# Minibinder design against human Protein yippee-like 1

The target is human Protein yippee-like 1.

Target sequence: MVKMTKSKTFQAYLPNCHRTYSCIHCRAHLANHDELISKSFQGSQGRAYLFNSVVNVGCGPAEERVLLTGLHAVADIYCENCKTTLGWKYEHAFESSQKYKEGKFIIELAHMIKDNGWE

Starting binder sequence: SEEKKIEIYMLKDELINLFANFAQEFVRMVEESGGNPSEEQIEAFLEFYSEEFEEILERLIRVLAEQ

The predicted pose of the binder on its target:
Amino acid sequence: MVKMTKSKTFQAYLPNCHRTYSCIHCRAHLANHDELISKSFQGSQGRAYLFNSVVNVGCGPAEERVLLTGLHAVADIYCENCKTTLGWKYEHAFESSQKYKEGKFIIELAHMIKDNGWE
Amino acid sequence: SEEKKIEIYMLKDELINLFANFAQEFVRMVEESGGNPSEEQIEAFLEFYSEEFEEILERLIRVLAEQ
């Protein structure tokens, strides 16, 4: 509601509000829009976003899985707060053309809501 | 350059993923309409995905034109 003004004299020194993605079930913060690499990925249930980093996320064990783009070792990820499944983390890519994904995170749109800073 | 190659690899992956999403959503539209999507639904669907594909292709062109 009140989105600013008290800090108006300091807003030149404060970062603008980060646009955030949160868990649709529990509203835990998952990622900032600044960490988004691509909006054009596919998860198990539909469109997914590729992020450079995420927060409040737990990882399961890494498993080899054949994805649309080839064999990868991935770990399913879940919301640390409510345990809902979110997507996966790329642990290893076996093709050199896929290595740019290593260490990156897929979160499916169905599990996220835009929460803060999206005016 | 190596950065250019990585961006091309990613754009290729984005095309593959968008096509998969397009196919999945096409089937969903047909099922939800009982096999009879309206002409308006079909046009909106195709327009949306045309724009999505075009955006990726434009990025590819820009990447190929860079130093």
């Amino acid at each position: 509601m009140v989105k600013m003004t008290k800090s108006k004299t300091f807003q030149a020194y404060l970062p603008n509000c980060h646009r955030t993605y949160s868990c649709i079930h529990c509203r835990a913060h998952l990622a900032n829009h600044d960490e988004l690499i691509s909006k054009s990925f596919q998860g198990s249930q539909g469109r997914a976003y590729l992020f450079n980093s995420v927060v409040n996320v737990g990882c399961g064990p890494a498993e080899e899985r054949v994805l649309l783009t080839g064999l990868h070792a991935v770990a399913d990820i879940y919301c640390e707060n409510c345990k809902t499944t979110l997507g996966w983390k790329y642990e290893h890519a076996f093709e050199s053309s896929q290595k740019y994904k290593e260490g990156k995170f897929i979160i499916e749109l169905a599990h996220m809501i835009k929460d803060n800073g999206w005016e | 350059s190596e950065e250019k190659k990585i961006e091309i690899y990613m754009l290729k992956d984005e095309l593959i993923n968008l096509f998969a999403n397009f196919a999945q959503e096409f089937v969903r539209m047909v099922e939800e309409s009982g096999g009879n999507p309206s002409e308006e639904q079909i046009e909106a669907f195709l327009e949306f995905y045309s724009e999505e594909f075009e955006e990726i292709l434009e990025r590819l062109i820009r990447v190929l034109a860079e130093q």

All structures and binding outcomes described here are computed predictions, not measurements.

1. The first candidate swaps binder Asn21 to Leu, Gln24 to Leu and Arg28 to Tyr. Asn21 rests against target Arg47, Gln24 hydrogen-bonds to target Gln42, and Arg28 grazes target Gln45. The candidate is predicted to bind more tightly and becomes the baseline. Leu21 lies across the target loop at Gln42, Gly46 and Arg47, while the other two new side chains only skim it. The broader packing may explain the gain, though the swaps are not tested separately here.

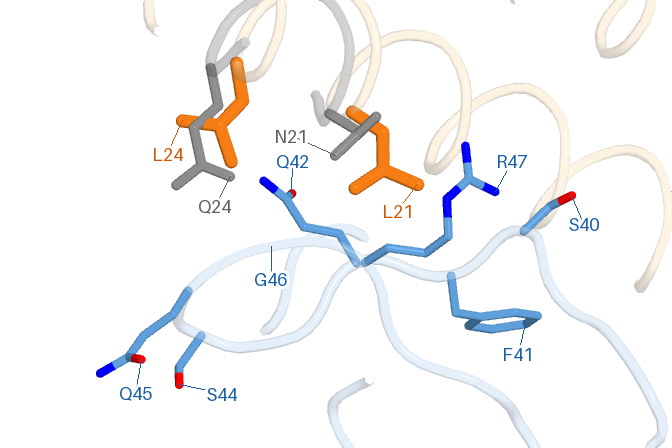
Asn21 to Leu and Gln24 to Leu beside target Gln42, Gln45, Gly46 and Arg47, with old side chains gray, new ones orange and target residues blue. The close-ups each come from a single predicted structure, whose polar contacts are dashed; only those that persist from model to model count as bonds in the text.

2. Binder Asp13 changes to Glu and Glu52 to Trp. Asp13 touches target Thr69 and Tyr100, hydrogen-bonds to Gln98 and Tyr100, and forms a salt bridge with Lys101; Glu52 pairs with target Arg47. Predicted binding is far weaker, so both swaps are dropped. The binder cannot be placed reliably, leaving its new contacts unknown. A longer acid may not fit the network at position 13, and tryptophan cannot form a salt bridge, so either swap could be responsible.

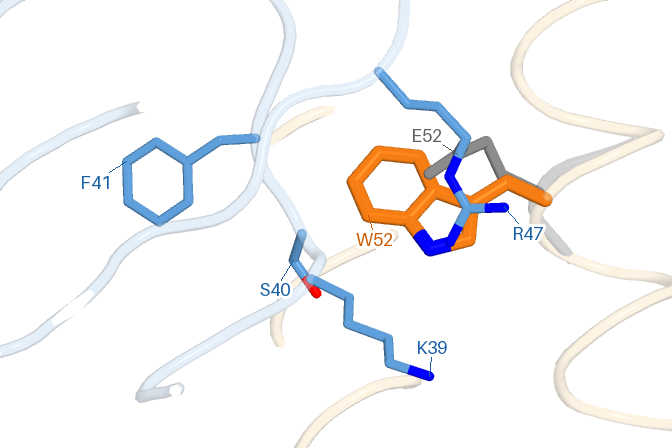
Glu52 to Trp near target Lys39, Ser40, Phe41 and Arg47, with the old binder overlaid on the new pose.

3. Binder Asn17, which leans on target Phe41 and hydrogen-bonds to the backbone of Gln42, becomes Ser. This candidate is predicted to bind more weakly and is set aside. Ser17 touches both target residues but lacks the hydrogen bond, probably because its side chain is too short.

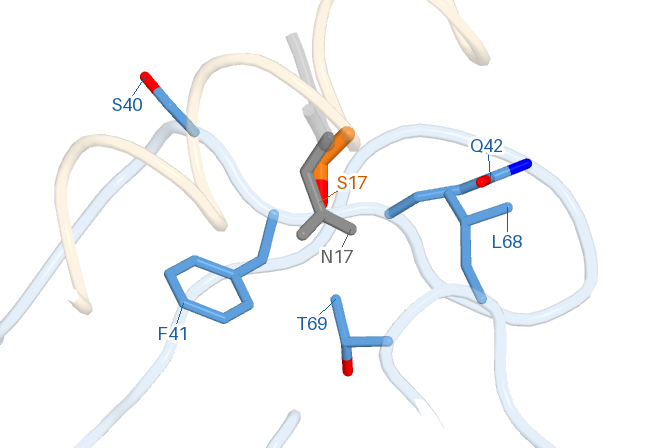
Asn17 to Ser with target Ser40, Phe41, Gln42, Leu68 and Thr69.

4. Swapping binder Tyr9 to Asn replaces a ring that sits against target Ser97 and Tyr100. Predicted binding is about the same, and the baseline keeps Tyr9. Asn9 reaches the same two residues, which suggests that the ring is dispensable.

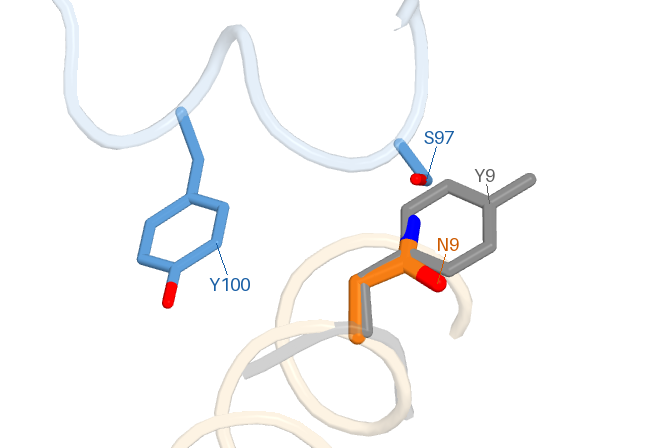
Tyr9 to Asn beside target Ser97 and Tyr100.

5. This candidate changes binder Asp13 to Tyr and Glu25 to Tyr. Asp13 holds the polar links to target Gln98, Tyr100 and Lys101, whereas Glu25 has no consistent partner on the target. The pair is predicted to bind much more weakly and is discarded. No dependable arrangement of the complex emerges. Replacing a small, well-connected acid with a bulky ring is the likelier cause, although the second swap cannot be excluded.

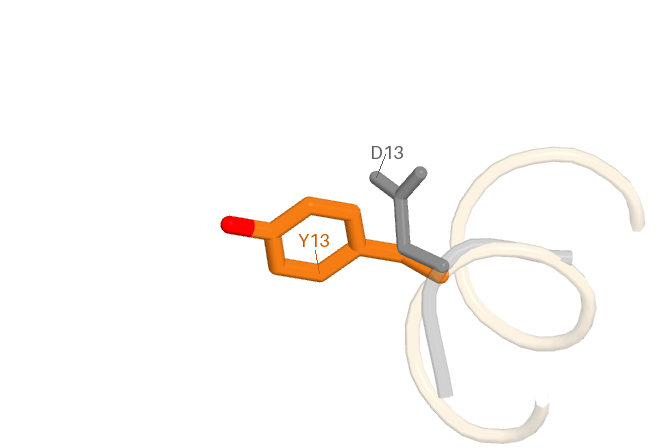
Asp13 to Tyr, with the old binder overlaid on the new pose and no target residue within drawing range.

6. Binder Met10, in contact with target Ile37 and Tyr100, is swapped to Leu. The result is predicted to bind slightly more tightly and takes over as the baseline. Leu10 keeps both contacts and adds target Phe41. Its branched side chain may fit this hydrophobic patch a little better.

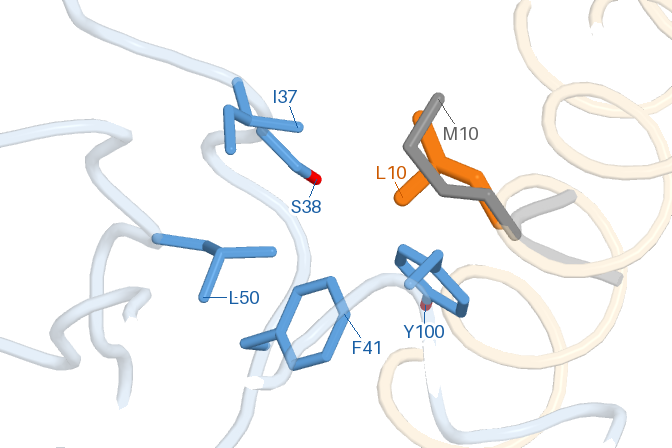
Met10 to Leu among target Ile37, Ser38, Phe41, Leu50 and Tyr100.

7. Three binder swaps come together: Tyr9 to Asn, Leu21 to Asn and Leu24 to Gln. Tyr9 meets target Ser97 and Tyr100, Leu21 covers target Gln42, Gly46 and Arg47, and Leu24 brushes the same loop. Little changes in predicted binding, and the baseline stands. Asn9 and Asn21 hydrogen-bond to the target backbone at Ser97 and Phe41 respectively, but position 21 loses target Gly46, and Gln24 stays peripheral. Gains and losses may cancel.

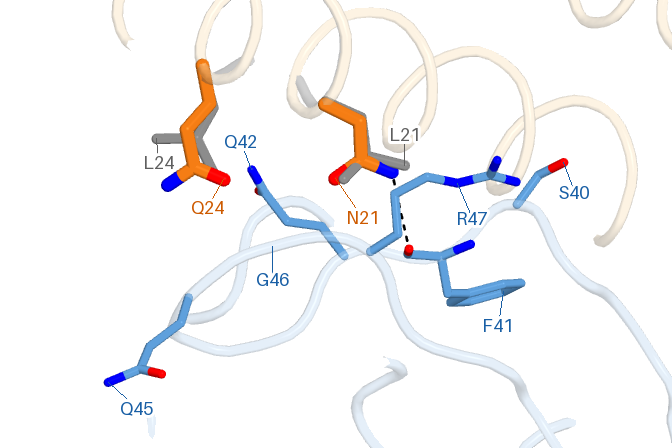
Leu21 to Asn and Leu24 to Gln beside target Phe41, Gln42, Gln45, Gly46 and Arg47.

8. Binder Leu21 to Asn is now made alone, at the position covering target Gln42, Gly46 and Arg47. The candidate is predicted to bind more weakly, so leucine stays. Asn21 gains a hydrogen bond to target Gln42 but no longer reaches Gly46. In this setting, the polar contact apparently does not make up for leucine's packing.

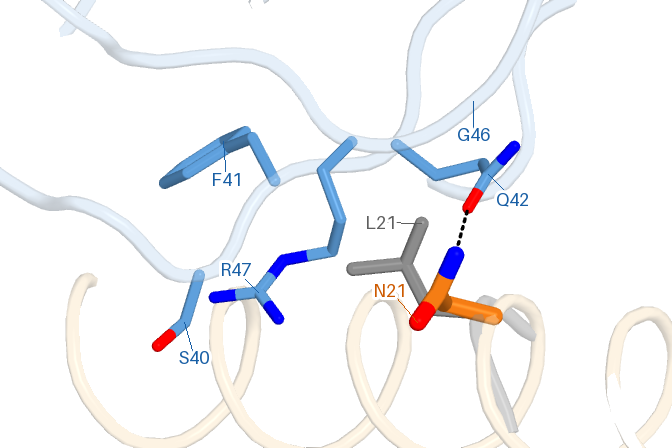
Leu21 to Asn with target Ser40, Phe41, Gln42, Gly46 and Arg47.

9. Binder Leu21 to Asn is paired with Leu24 to Gln. Both leucines face target Gln42 and Gly46, Leu24 only at a glancing distance. Predicted binding is roughly level with the baseline, which is retained. Both new amides hydrogen-bond to target Gln42, and Asn21 still touches target Arg47. Comparison with candidate 8 suggests that Gln24 offsets the cost of losing Leu21.

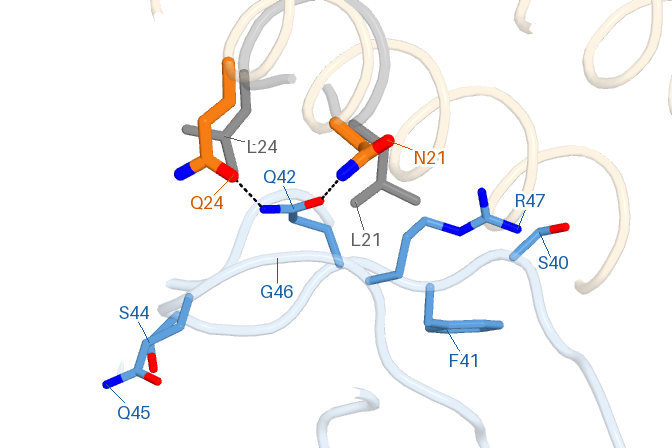
Leu21 to Asn and Leu24 to Gln near target Gln42, Ser44, Gln45, Gly46 and Arg47.

10. The binder swaps are Lys5 to Leu, Leu21 to Asn and Tyr28 to Arg. Lys5 has no lasting target contact, Leu21 spans target Gln42, Gly46 and Arg47, and Tyr28 just reaches target Gln45. The candidate is predicted to bind about as tightly as the baseline and is not adopted. Leu5 remains out of contact, Asn21 hydrogen-bonds to target Gln42, and Arg28 bonds to the backbone of target Gln45. That last bond may compensate for reduced packing at position 21.

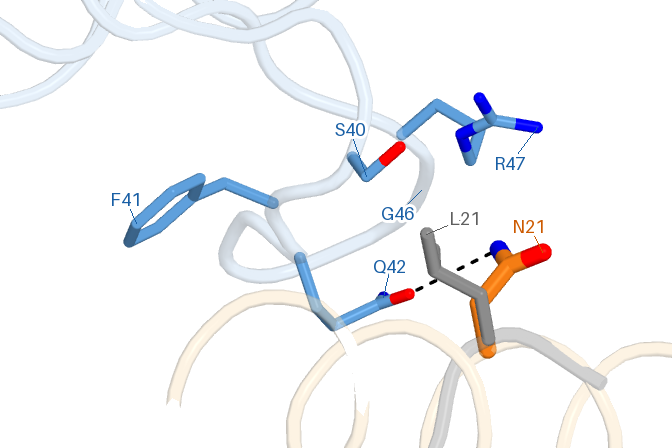
Leu21 to Asn beside target Phe41, Gln42, Gly46 and Arg47.

11. Binder Asp13 alone changes to Ile. In the baseline it touches target Phe41 and Thr69 besides bonding to Gln98, Tyr100 and Lys101. Far weaker binding is predicted, and Asp13 is kept. The binder's placement is too uncertain to read contacts from. Isoleucine offers neither a charge nor side-chain hydrogen bonds, so loss of the polar network is the likely reason.

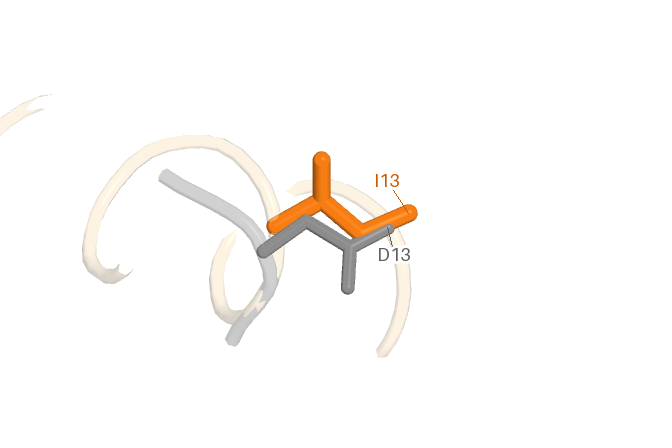
Asp13 to Ile, with the old binder superimposed on the new pose and no target residue near enough to draw.

12. Binder Leu21 becomes Ser and Phe48 becomes Asp. Leu21 lies on target Gln42, Gly46 and Arg47, while Phe48, on the binder's second helix, grazes target Arg47. Predicted binding is essentially unchanged, and neither swap is kept. Ser21 hydrogen-bonds to target Gln42, and Asp48 makes no stable contact. Binder Asn17 and Leu24 now also press against target Gln42, perhaps replacing the lost packing.

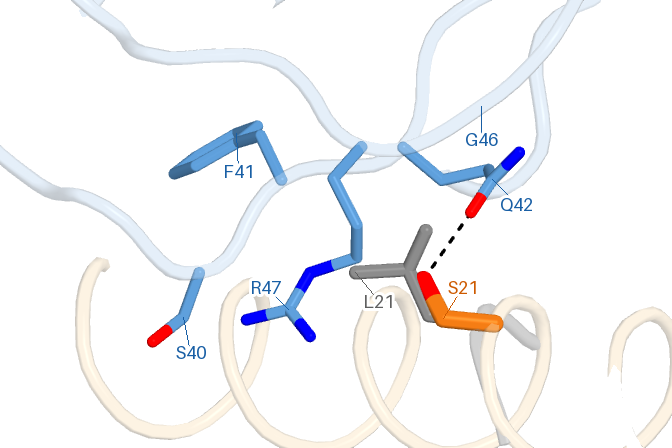
Leu21 to Ser with target Ser40, Phe41, Gln42, Gly46 and Arg47.

13. This candidate combines binder Tyr9 to Asn with Leu24 to Gln. Tyr9 rests on target Ser97 and Tyr100, and Leu24 skims target Gln42 and Gly46. The combination is predicted to bind more tightly and becomes the baseline. Asn9 keeps both contacts and hydrogen-bonds to the backbone of target Ser97, while Gln24 touches the loop only lightly. Asn9 was neutral in candidate 4, so the contacts do not fully explain the gain. Candidate 7 differs only in having Asn21, which again favors leucine there.

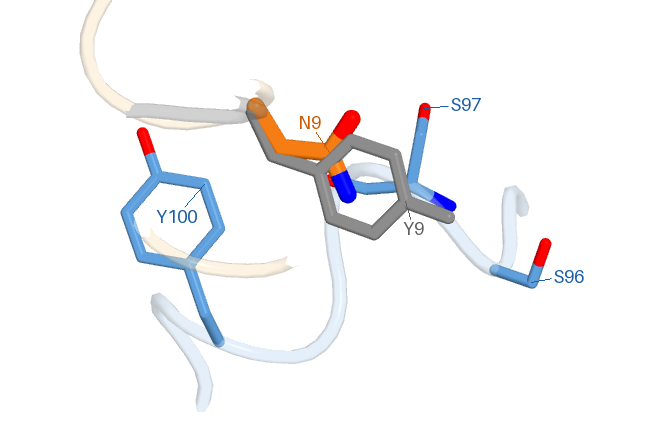
Tyr9 to Asn beside target Ser96, Ser97 and Tyr100.

14. Binder Ile16, which sits against target Leu68, is swapped to Gly. The candidate is predicted to bind far more weakly and is dropped. Gly16 hardly reaches target Leu68. Binder Asp13 loses target Phe41 and Thr69, and binder Asn17 trades its Phe41 contact for new hydrogen bonds. Removing the hydrophobic side chain probably unsettles its neighbors, and glycine may also loosen the helix.

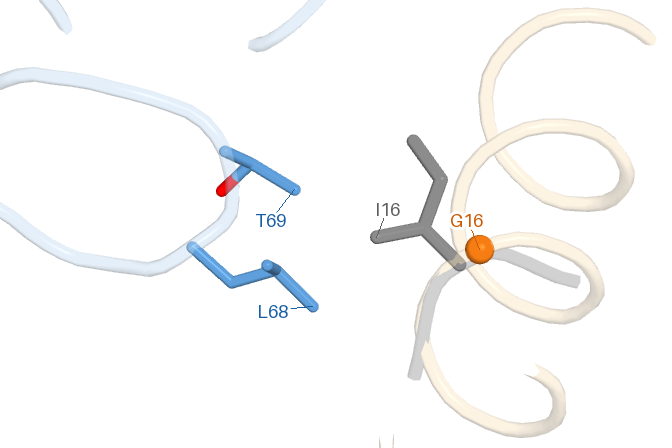
Ile16 to Gly with target Leu68 and Thr69.

15. Binder Leu18, in marginal contact with target Ser40 and Arg47, changes to Ser. Slightly tighter binding is predicted, and the swap joins the baseline. Ser18 only brushes target Ser40, but the binder's second helix gains contacts: Phe48 settles against target Arg47, Tyr49 hydrogen-bonds to it, and Glu52 hydrogen-bonds to target Ser40. The smaller side chain may give that helix room to approach.

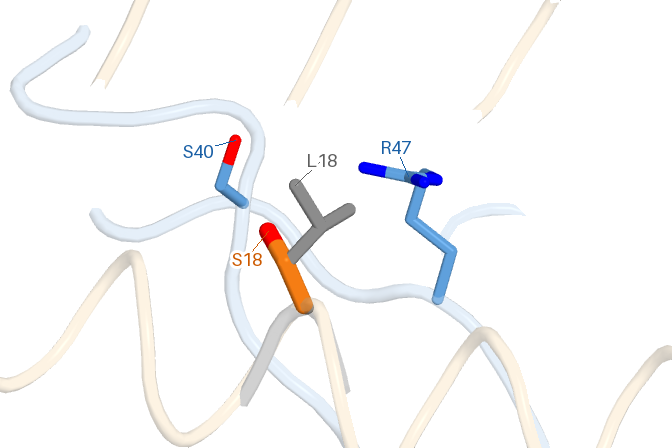
Leu18 to Ser beside target Ser40 and Arg47.

Candidate 15 is the best design overall and is predicted to bind far more tightly than the start, with a confidently modelled interface. It carries Tyr9 to Asn, Met10 to Leu, Leu18 to Ser, Asn21 to Leu and Arg28 to Tyr, with position 24 back at Gln.

Final binder sequence: SEEKKIEINLLKDELINSFALFAQEFVYMVEESGGNPSEEQIEAFLEFYSEEFEEILERLIRVLAEQ

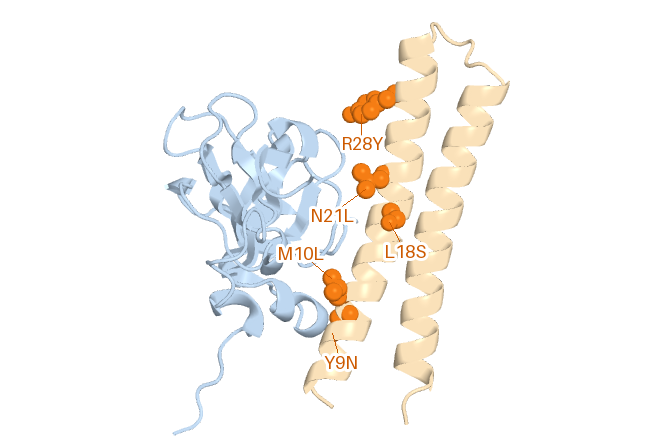
The whole final complex, with the target pale blue, the binder pale orange and side chains that differ from the start as orange spheres.

For this target, the predictions favor a binder helix with a short acid at position 13, facing target Gln98, Tyr100 and Lys101. They favor hydrophobic side chains around it: Leu10 against target Ile37, Phe41 and Tyr100, and Ile16 against target Leu68. Along the target loop from Ser40 to Arg47, they favor binder Asn17 and Gln24 as hydrogen-bonding amides and Leu21 for packing, although accompanying swaps can offset a polar residue at 21. Position 9 needs no ring, and a small residue at 18 seems to help the second helix engage target Arg47. The changes the predictions most clearly argue against are replacing Asp13, putting glycine at 16 and shortening Asn17 to Ser.